The target is protease synthase and sporulation negative regulatory protein PAI 1, from Bacteroidota.

Target sequence: MIVSFPHIETKQQITLLCEMASVIWKEAYRDLLSPAQIAYMLDLFFNPSVVDNQISEEHYVYHFITADGITAGFFGVQPRLKENSLFLSKIYLLQKFRGKGLFGQAMHKIIGIARENGLPVIRLQVNKNNTVAINAYIRSGFYIAGSDVFDIGSGYVMDDYIMEYVISR

Starting nanobody, numbered sequentially along the chain: QVQLAETGGGLVQPGGARTLSCAASESISRNYDLGWYRQAPGKPRELVAEIISYGRTFYGDSLKGRFTISRDNAANTVNLQMNNLAPEDTALYYCNAELISAYRDLNYWGQGTQVTVSS

Computed backbone of the complex, before any changes:
């Protein structure tokens, strides 16, 4: 299996990213969030103009995750130089590509990005009820560093763990 | 909705010291970047000091050593110790709290407190 991580830059790639996010979120968050909240958050975060602005103005870097030339998912990261950390904003796989080692390979790529930027910590947020994702991050060497409740607008909140991965020397 | 209230401003003699305090209306989580900014008449607002969520501190040019930012989580405040004040430090001093998250950025400003260093 040949795995690669094409950089996401074009409007066509951004559109595909947003379409994949819609499919993934409707499946992955079905039992965690209401349909109304899922729709609200998809429009807030996976609108093509929002993603384009993240890339052009907010220093986000997005990559597809491909397996044998087939797009299996994506991830998004943001160097946060003030915090001396890499923020892992998003990592998602289509359901049929899970359990094939792609998550681990994407994580190795993300760790490599942190090293290339001289960033000693990777940080992420994950809903406390998303035990599958939390366990996957723990297996990858993340630890729970804290928690908080994040106001996301329109009366919605996300009650999250903050997890960290320390880049080894 | 977080409200920030600055205290500790006023008139001070050159070479003097002053501590500014900023109280938040709600608990500010450790994930906020907290800072002090100032604006002198006819000048743009500029960074004085910032303490970010990871604990690193940043200071405006030539202010390090004279000014010290600190965070008191128990009191829910952020403080600015200012030493060896000069007339050029005369400004309206603003408290800022910024949360950058996976979801939404939140940014709150106080109304400011005036510090005037007599010439």
């Amino acid at each position: 299996m040949i795995v690669s991580f094409p950089h996401i830059e074009t409007k066509q790639q951004i559109t595909l990213l947003c379409e994949m996010a819609s499919v993934i979120w409707k499946e992955a968050y079905r039992d965690l969030l209401s349909p109304a909240q899922i729709a609200y958050m998809l429009d807030l975060f996976f609108n093509p103009s929002v993603v384009d602005n993240q890339i052009s103005e907010e220093h986000y870097v997005y990559h597809f995750i491909t397996a044998d030339g087939i797009t299996a998912g994506f991830f998004g990261v943001q160097p946060r130089l003030k915090e001396n950390s890499l923020f892992l904003s998003k990592i998602y796989l289509l359901q049929k590509f899970r359990g094939k080692g792609l998550f681990g390979q994407a994580m190795h790529k993300i760790i490599g990005i942190a090293r290339e930027n001289g960033l000693p910590v990777i940080r992420l947020q994950v809903n406390k009820n998303n035990t599958v994702a939390i366990n996957a991050y723990i297996r990858s060497g993340f630890y729970i560093a804290g928690s908080d409740v994040f106001d996301i607008g329109s009366g919605y909140v996300m009650d999250d763990y903050i997890m960290e991965y320390v880049i080894s020397r | 909705q977080v409200q920030l209230a600055e205290t500790g401003g006023g008139l001070v003699q050159p070479g003097g010291a002053r501590t500014l305090s900023c109280a938040a209306s709600e608990s500010i989580s450790r994930n906020y970047d907290l800072g002090w900014y100032r604006q002198a008449p006819g000048k743009p607002r500029e960074l004085v000091a910032e303490i970010i969520s990871y604990g690193r501190t940043f200071y405006g040019d030539s202010l390090k050593g004279r000014f010290t930012i600190s965070r008191d989580n128990a009191a829910n405040t952020v403080n600015l110790q200012m030493n060896n004040l000069a007339p050029e430090d005369t400004a309206l001093y603003y408290c800022n709290a910024e949360l950058i998250s996976a979801y939404r950025d939140l940014n709150y400003w106080g109304q400011g407190t005036q510090v005037t260093v007599s010439s």

Every structure and binding outcome here is a computed prediction, with no measured affinity behind it.

What happens when the binder takes N31D in CDR1 and S101T in CDR3?

Result: Predicted affinity falls. In the starting design, N31 hydrogen-bonds to target D148 and S101 rests against target F150. The variant has no reliable pose, but an aspartate facing D148 would plausibly be repelled. The extra methyl of threonine may also contribute.

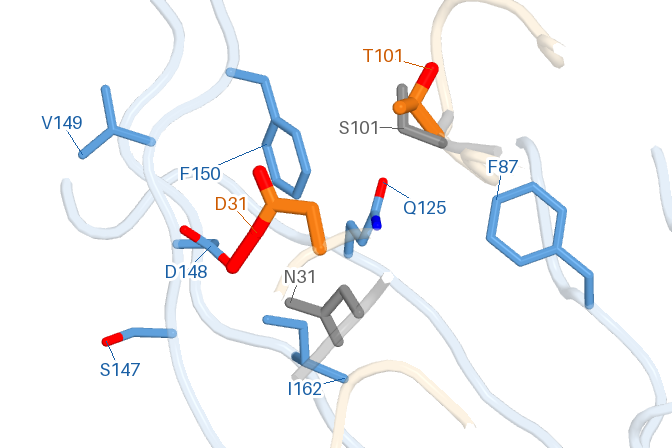
N31D and S101T near target D148 and F150, with old side chains gray, new ones orange and target residues blue. These views use one predicted model apiece and draw its polar contacts as dashes; some don't hold up in repeat predictions, and the text doesn't count them.

How does the starting design respond to S29N, I52L and Y103F, one mutation in each CDR?

Result: Predicted binding is reduced. Binder S29 hydrogen-bonds to target D148, and I52 lies against target loop residues K82 and E83. Binder Y103 sits among the target's M41, F45, F150, I152 and M158 and hydrogen-bonds to D160. Phenylalanine lacks the hydroxyl for that bond, a possible cause, though the variant cannot be placed with confidence.

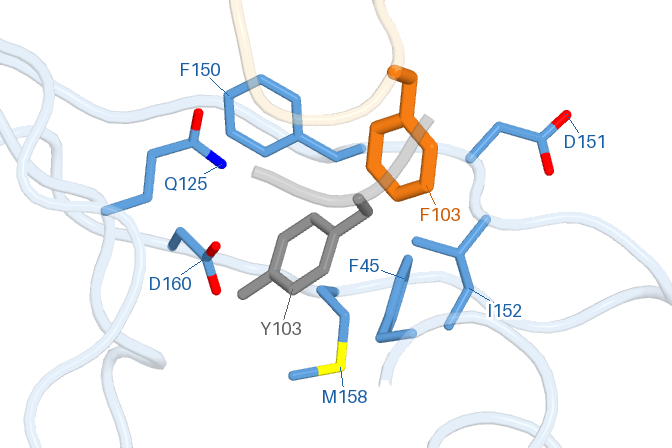
Y103F, overlaid on the earlier pose, near target F45, F150 and D160.

What does N31S do alone?

Result: The modelled interaction gets stronger. Serine keeps the hydrogen bond to target D148, adds another involving backbone, and packs against target F150. Binder I100 also gains a backbone hydrogen bond to target R80. The shorter side chain probably lets CDR1 settle closer to the target strand. This variant becomes the incumbent, the best design so far.

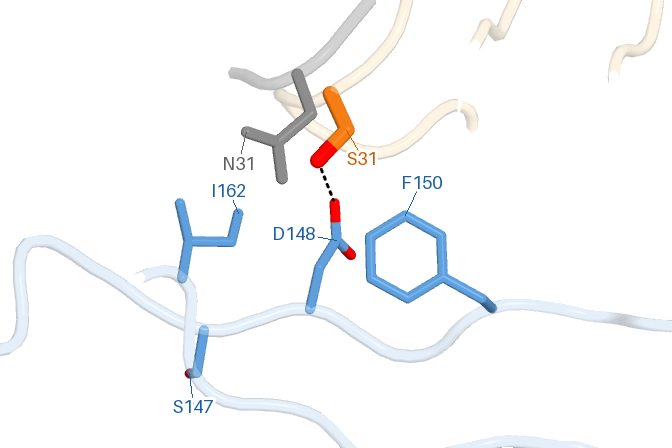
N31S beside target D148 and F150.

What follows from adding I52T and S53L in CDR2 and E98R in CDR3?

Result: The combination is computed to be favorable. T52 keeps the packing on target K82 and E83, while L53 reaches target R123 as binder Y54 leaves it. E98 had no stable contact, whereas R98 forms a salt bridge with target E83, despite the nearby positive charges of R80 and K82.

Binder R30 gains a backbone hydrogen bond to target R123 and a salt bridge with E164, although binder S29 loses target D148 and binder S31 loses target F150. The new charge pairs may help, but no mutation is isolated. All three enter the incumbent.

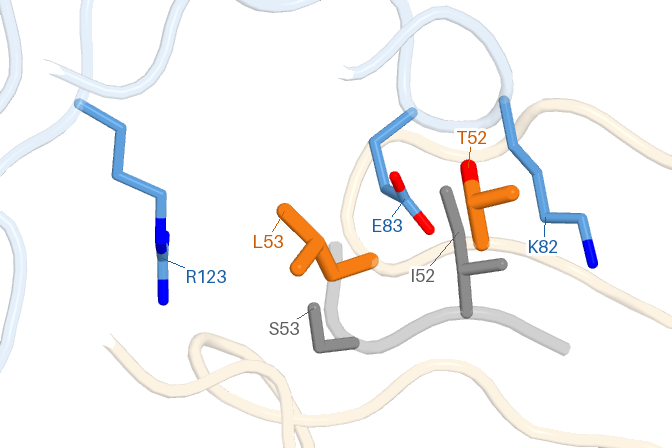
I52T and S53L with target K82, E83 and R123.

Where do R30K and S31G in CDR1, with R56F in CDR2, take the design?

Result: Predicted affinity falls sharply, and no dependable pose emerges. Lysine keeps the charge that R30 offers target E164, but glycine removes the hydroxyl facing target D148. Phenylalanine cannot reproduce the hydrogen bonds from binder R56 to the backbone of target L81 and K82. Either loss could matter.

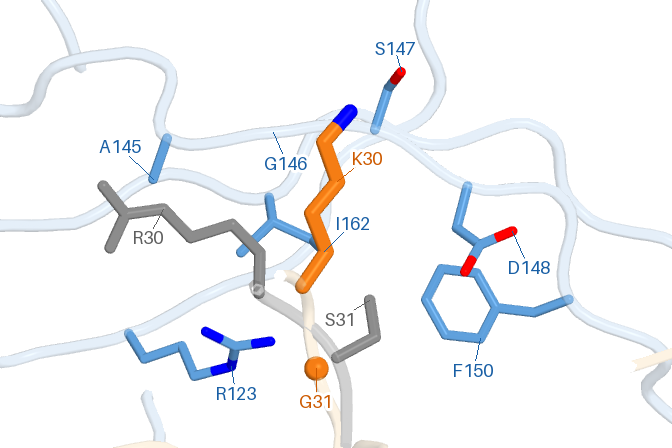
R30K and S31G, overlaid on the earlier pose, near target R123, A145 and D148.

How does CDR3 take R98P, I100M and S101N?

Result: This set is computed to be strongly unfavorable. Proline forfeits the salt bridge to target E83 and restricts the loop backbone. Binder I100 only grazes the target, but S101 has a backbone hydrogen bond to target R80 and packs on F150. A distorted CDR3 is a reasonable guess, with no trustworthy pose to confirm it.

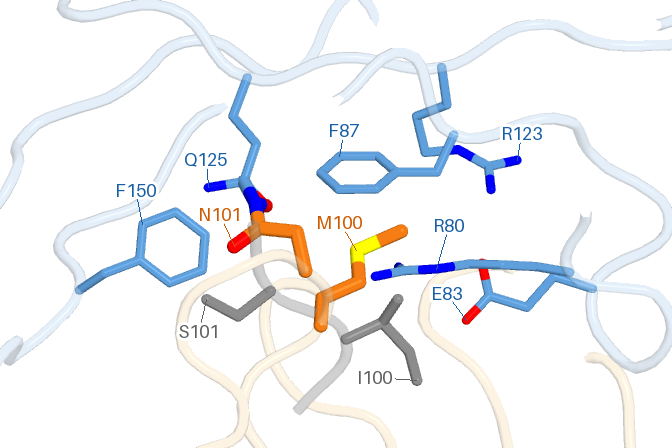
S101N and I100M near target R80, E83 and F150.

What about R30S in CDR1 together with I100L in CDR3?

Result: Predicted binding is improved. S30 keeps the backbone hydrogen bond to target R123 but gives up arginine's bond to the A145 backbone and its salt bridge with E164. Binder L53 also loses its packing on target R123. L100 now rests on target E83, which isoleucine scarcely reached.

Leucine's branching may fit better, but these contacts do not fully explain the gain, and the long arginine is evidently dispensable. Both mutations join the incumbent.

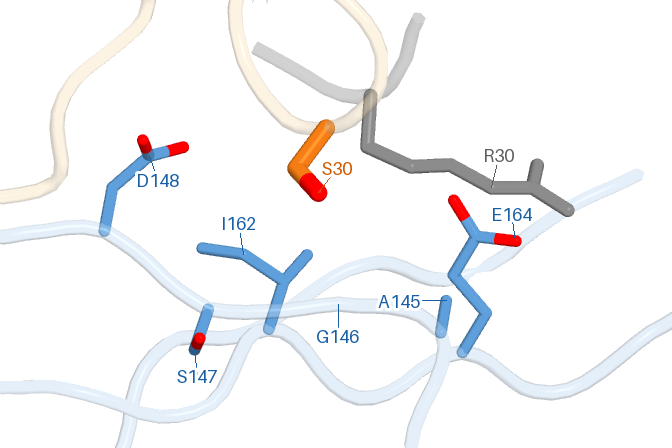
R30S near target A145, D148 and E164.

What is the effect of R56M alone in CDR2?

Result: The modelled interaction gets weaker. Methionine still packs on target N84, but the hydrogen bonds to the backbone of target L81 and K82 disappear. A new contact between binder Y54 and target S85 does not compensate. This single mutation suggests that the loop wants arginine's hydrogen-bond donors as well as its length.

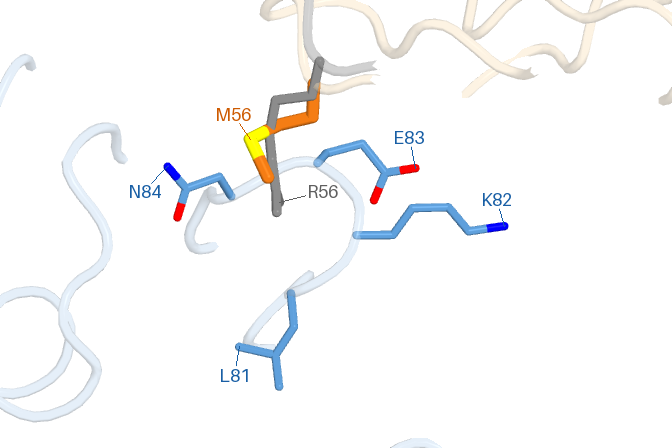
R56M beside target L81, K82 and N84.

How do R56N and F58P in CDR2 fare alongside S101D in CDR3?

Result: Predicted binding is greatly reduced, and the pose is uncertain. Asparagine is probably too short to bond to the target loop as R56 does. Proline removes the ring that lies against target K82, and aspartate brings a charge to a position beside nonpolar target F150.

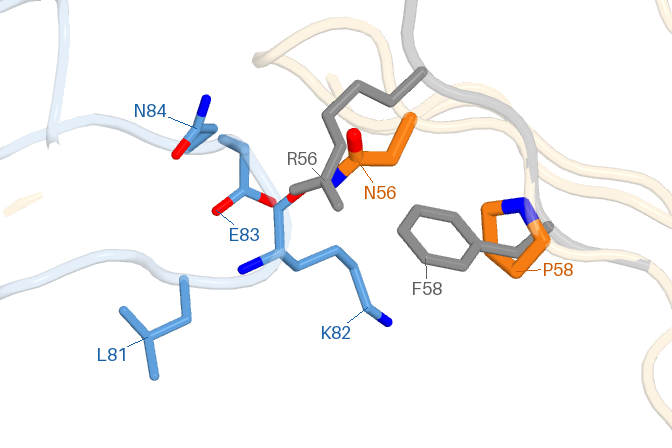
R56N and F58P, overlaid on the earlier pose, beside target L81 to N84.

What comes of exchanging two binder tyrosines, with Y54H and Y103L?

Result: Predicted affinity falls steeply. In the incumbent, Y54 packs on target E83 and E164 and hydrogen-bonds to E164, while Y103 fills the hydrophobic patch and bonds to target D160. Histidine has less reach, and leucine has neither ring nor hydroxyl. Both could hurt, though no convincing complex is available to inspect.

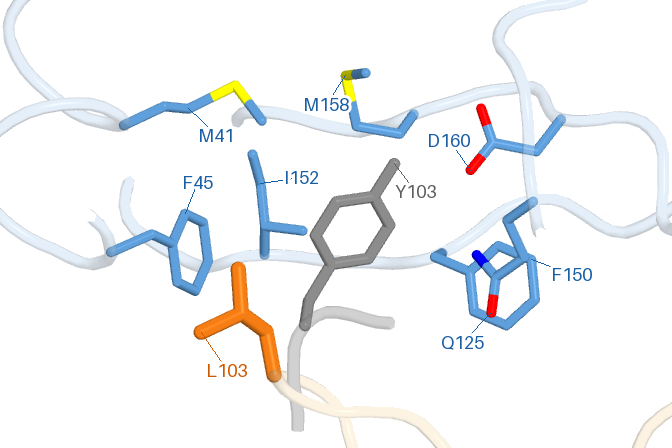
Y103L, overlaid on the earlier pose, among target M41, F45, F150 and D160.

What do S30N in CDR1 and L99M in CDR3 bring?

Result: Predicted binding is essentially unchanged. N30 retains the backbone bond to target R123, touches G146 and hydrogen-bonds to the S147 backbone. M99 keeps leucine's contact with target F150 and adds D148. The extra contacts bring no evident benefit, so the incumbent stays.

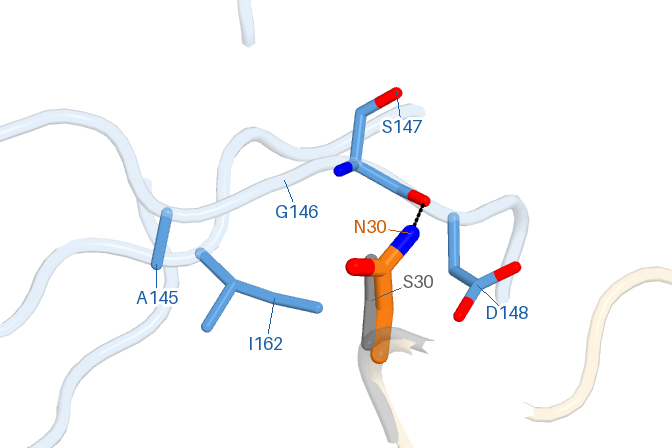
S30N near target G146 and S147.

And if the binder takes S30H and S101F?

Result: The modelled interaction gets much weaker. The pose shifts, and F101 packs on target M41, F45, F150, I152 and M158, the patch that binder Y103 fills in the incumbent. H30 touches target D148 but loses the backbone bond to R123.

CDR3 gains backbone bonds to target Q125 and S89, yet binder T52 leaves target K82 and binder Y54 loses its bond to target E164. The bulky ring may reach the patch at the expense of the wider fit.

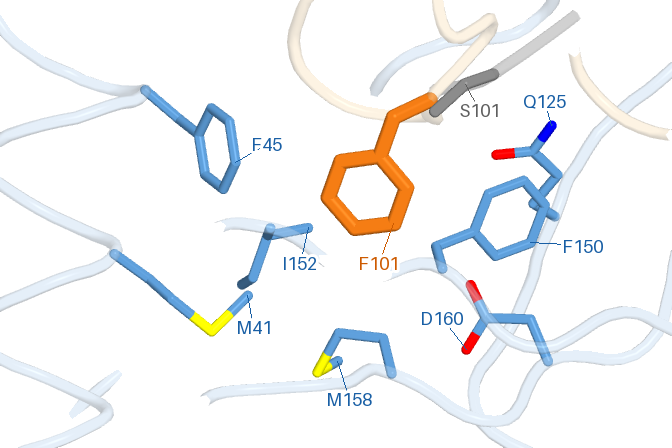
S101F among target M41, F45, F150 and M158.

How do A102Y and L106K in CDR3 compare with the incumbent?

Result: The pair is computed to be highly unfavorable. Y102 keeps alanine's contact with target F87 and backbone bond to Q125, adds packing on F45, S89 and K90, and hydrogen-bonds to K90. Whereas L106 only brushes target D151, K106 forms a salt bridge with D148 and reaches V149 and F150.

However, binder S31 loses its bond to target D148, and binder D33 and Y54 come off target E83. Lysine may compete for D148, or tyrosine may displace the loops, but the contacts leave the size of the drop unexplained.

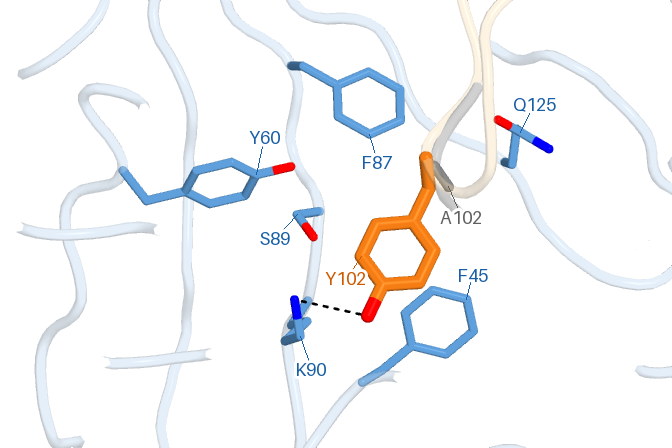
A102Y near target F45, F87, K90 and Q125.

What happens with S31R in CDR1 plus R56S and F58E in CDR2?

Result: Predicted binding is heavily reduced, with no credible pose. Binder S31 hydrogen-bonds to both R123 and D148 on the target, and arginine could crowd that site or repel R123. The CDR2 mutations remove the side chains that hold the target loop around K82, and any attraction between E58 and that lysine fails to rescue the variant.

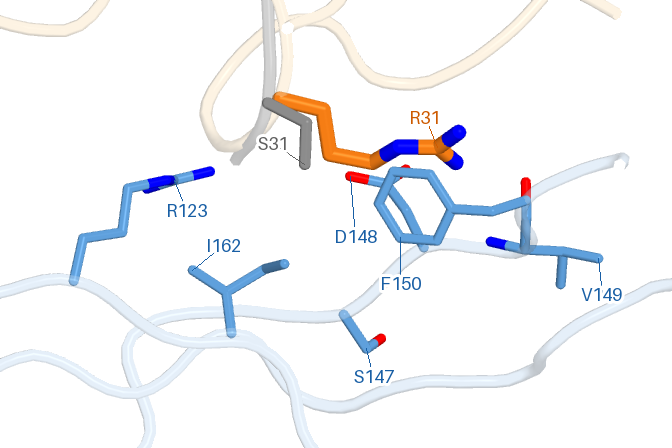
S31R, overlaid on the earlier pose, near target R123 and D148.

What does the binder make of S30W alone?

Result: Predicted affinity holds about level. Tryptophan preserves the backbone hydrogen bond to target R123 and adds packing on A145 and G146. Since serine, asparagine and tryptophan all serve similarly, this position seems to work mainly through its backbone. The incumbent keeps serine.

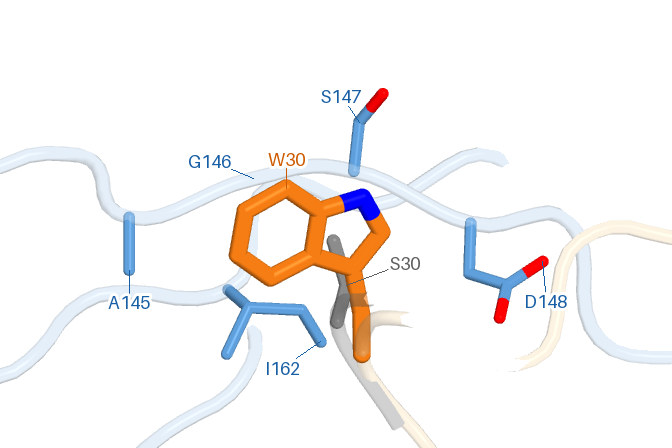
S30W against target A145 and G146.

How does the design respond to R56Q and F58H in CDR2 with L106I in CDR3?

Result: The modelled interaction gets far weaker. H58 still lies against target K82, and I106, like leucine, hardly meets target D151. Q56 keeps the packing on target N84 but loses the backbone bonds to L81 and K82, as methionine did. That loss probably contributes, as may a new approach of binder E26 to the like-charged target D148.

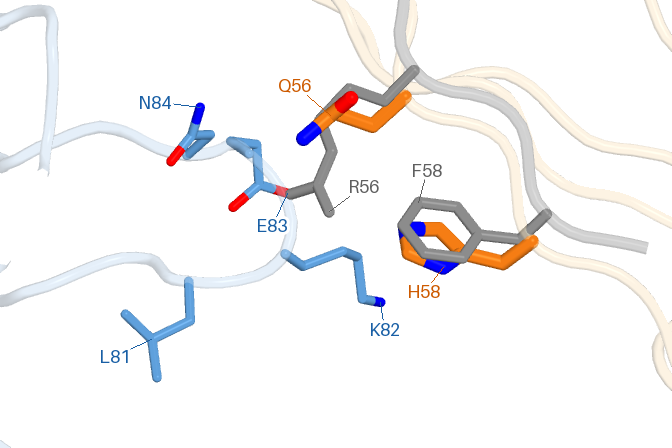
R56Q and F58H beside target L81, K82 and N84.

What about the neighboring CDR1 mutations S30A and S31Q?

Result: Predicted affinity falls a long way, and the binder's placement is unreliable. Alanine could still make the backbone bond to target R123. Suspicion therefore leans toward glutamine, which may be too long for serine's place between target R123 and D148, although neither mutation is tested alone.

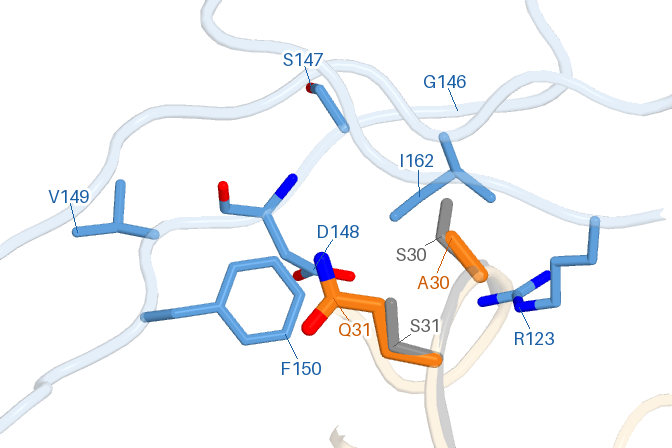
S31Q and S30A, overlaid on the earlier pose, near target R123 and D148.

What follows from D33G in CDR1 with L100W and Y103N in CDR3?

Result: These mutations are computed to be very unfavorable, and they yield no firm pose. Glycine removes a like charge near target E83, but also the packing D33 provides there. Tryptophan may crowd the spot where L100 meets E83, and asparagine is probably too small and polar for the hydrophobic patch around Y103.

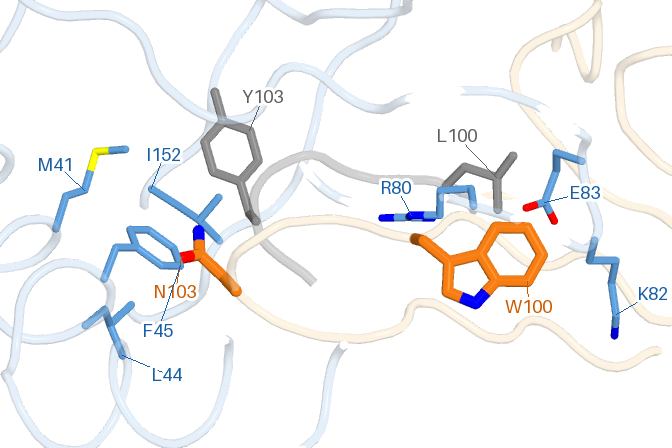
Y103N and L100W, overlaid on the earlier pose, near target M41, F45 and E83.

The best design overall carries R30S, N31S, I52T, S53L, E98R and I100L. Its predicted binding is much better than that of the start, with moderate confidence in the modelled interface.

Final sequence: QVQLAETGGGLVQPGGARTLSCAASESISSSYDLGWYRQAPGKPRELVAEITLYGRTFYGDSLKGRFTISRDNAANTVNLQMNNLAPEDTALYYCNARLLSAYRDLNYWGQGTQVTVSS

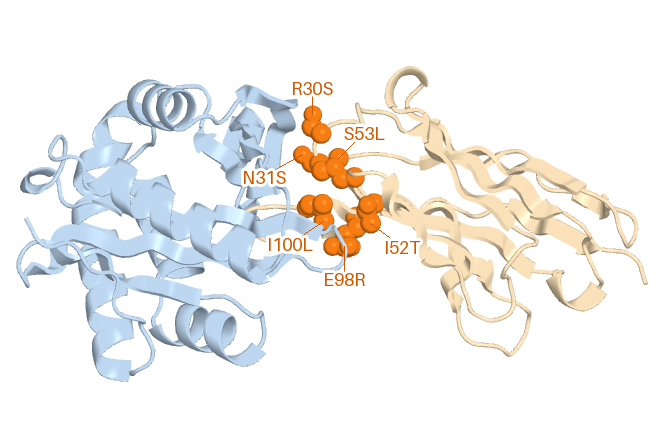
The final complex, with the target pale blue, the binder pale orange and the mutated side chains as orange spheres.

What, then, does this target want? At its hydrophobic patch of M41, F45, F150, I152 and M158, the predictions favor tyrosine at binder position 103, with a hydroxyl for target D160. Beside it they favor small residues, S101 and A102, which make backbone bonds to target R80 and Q125. That evidence comes from combined mutations. More directly supported is serine at binder position 31, between target R123 and D148, while position 30 can vary in size.

Along the target's L81 to N84 loop, the predictions favor arginine at binder position 56 for its hydrogen bonds to the backbone. The best design surrounds target K82 and E83 with salt bridges from binder E50 and R98 and packing from T52, F58 and L100, while its Y54 bonds to target E164.

The predictions argue against giving up R56 or Y103 and, less certainly, against prolines in these loops or greater bulk at binder positions 31, 101 and 102. They favor preserving the contacts of all three CDRs over adding new ones that disturb the rest.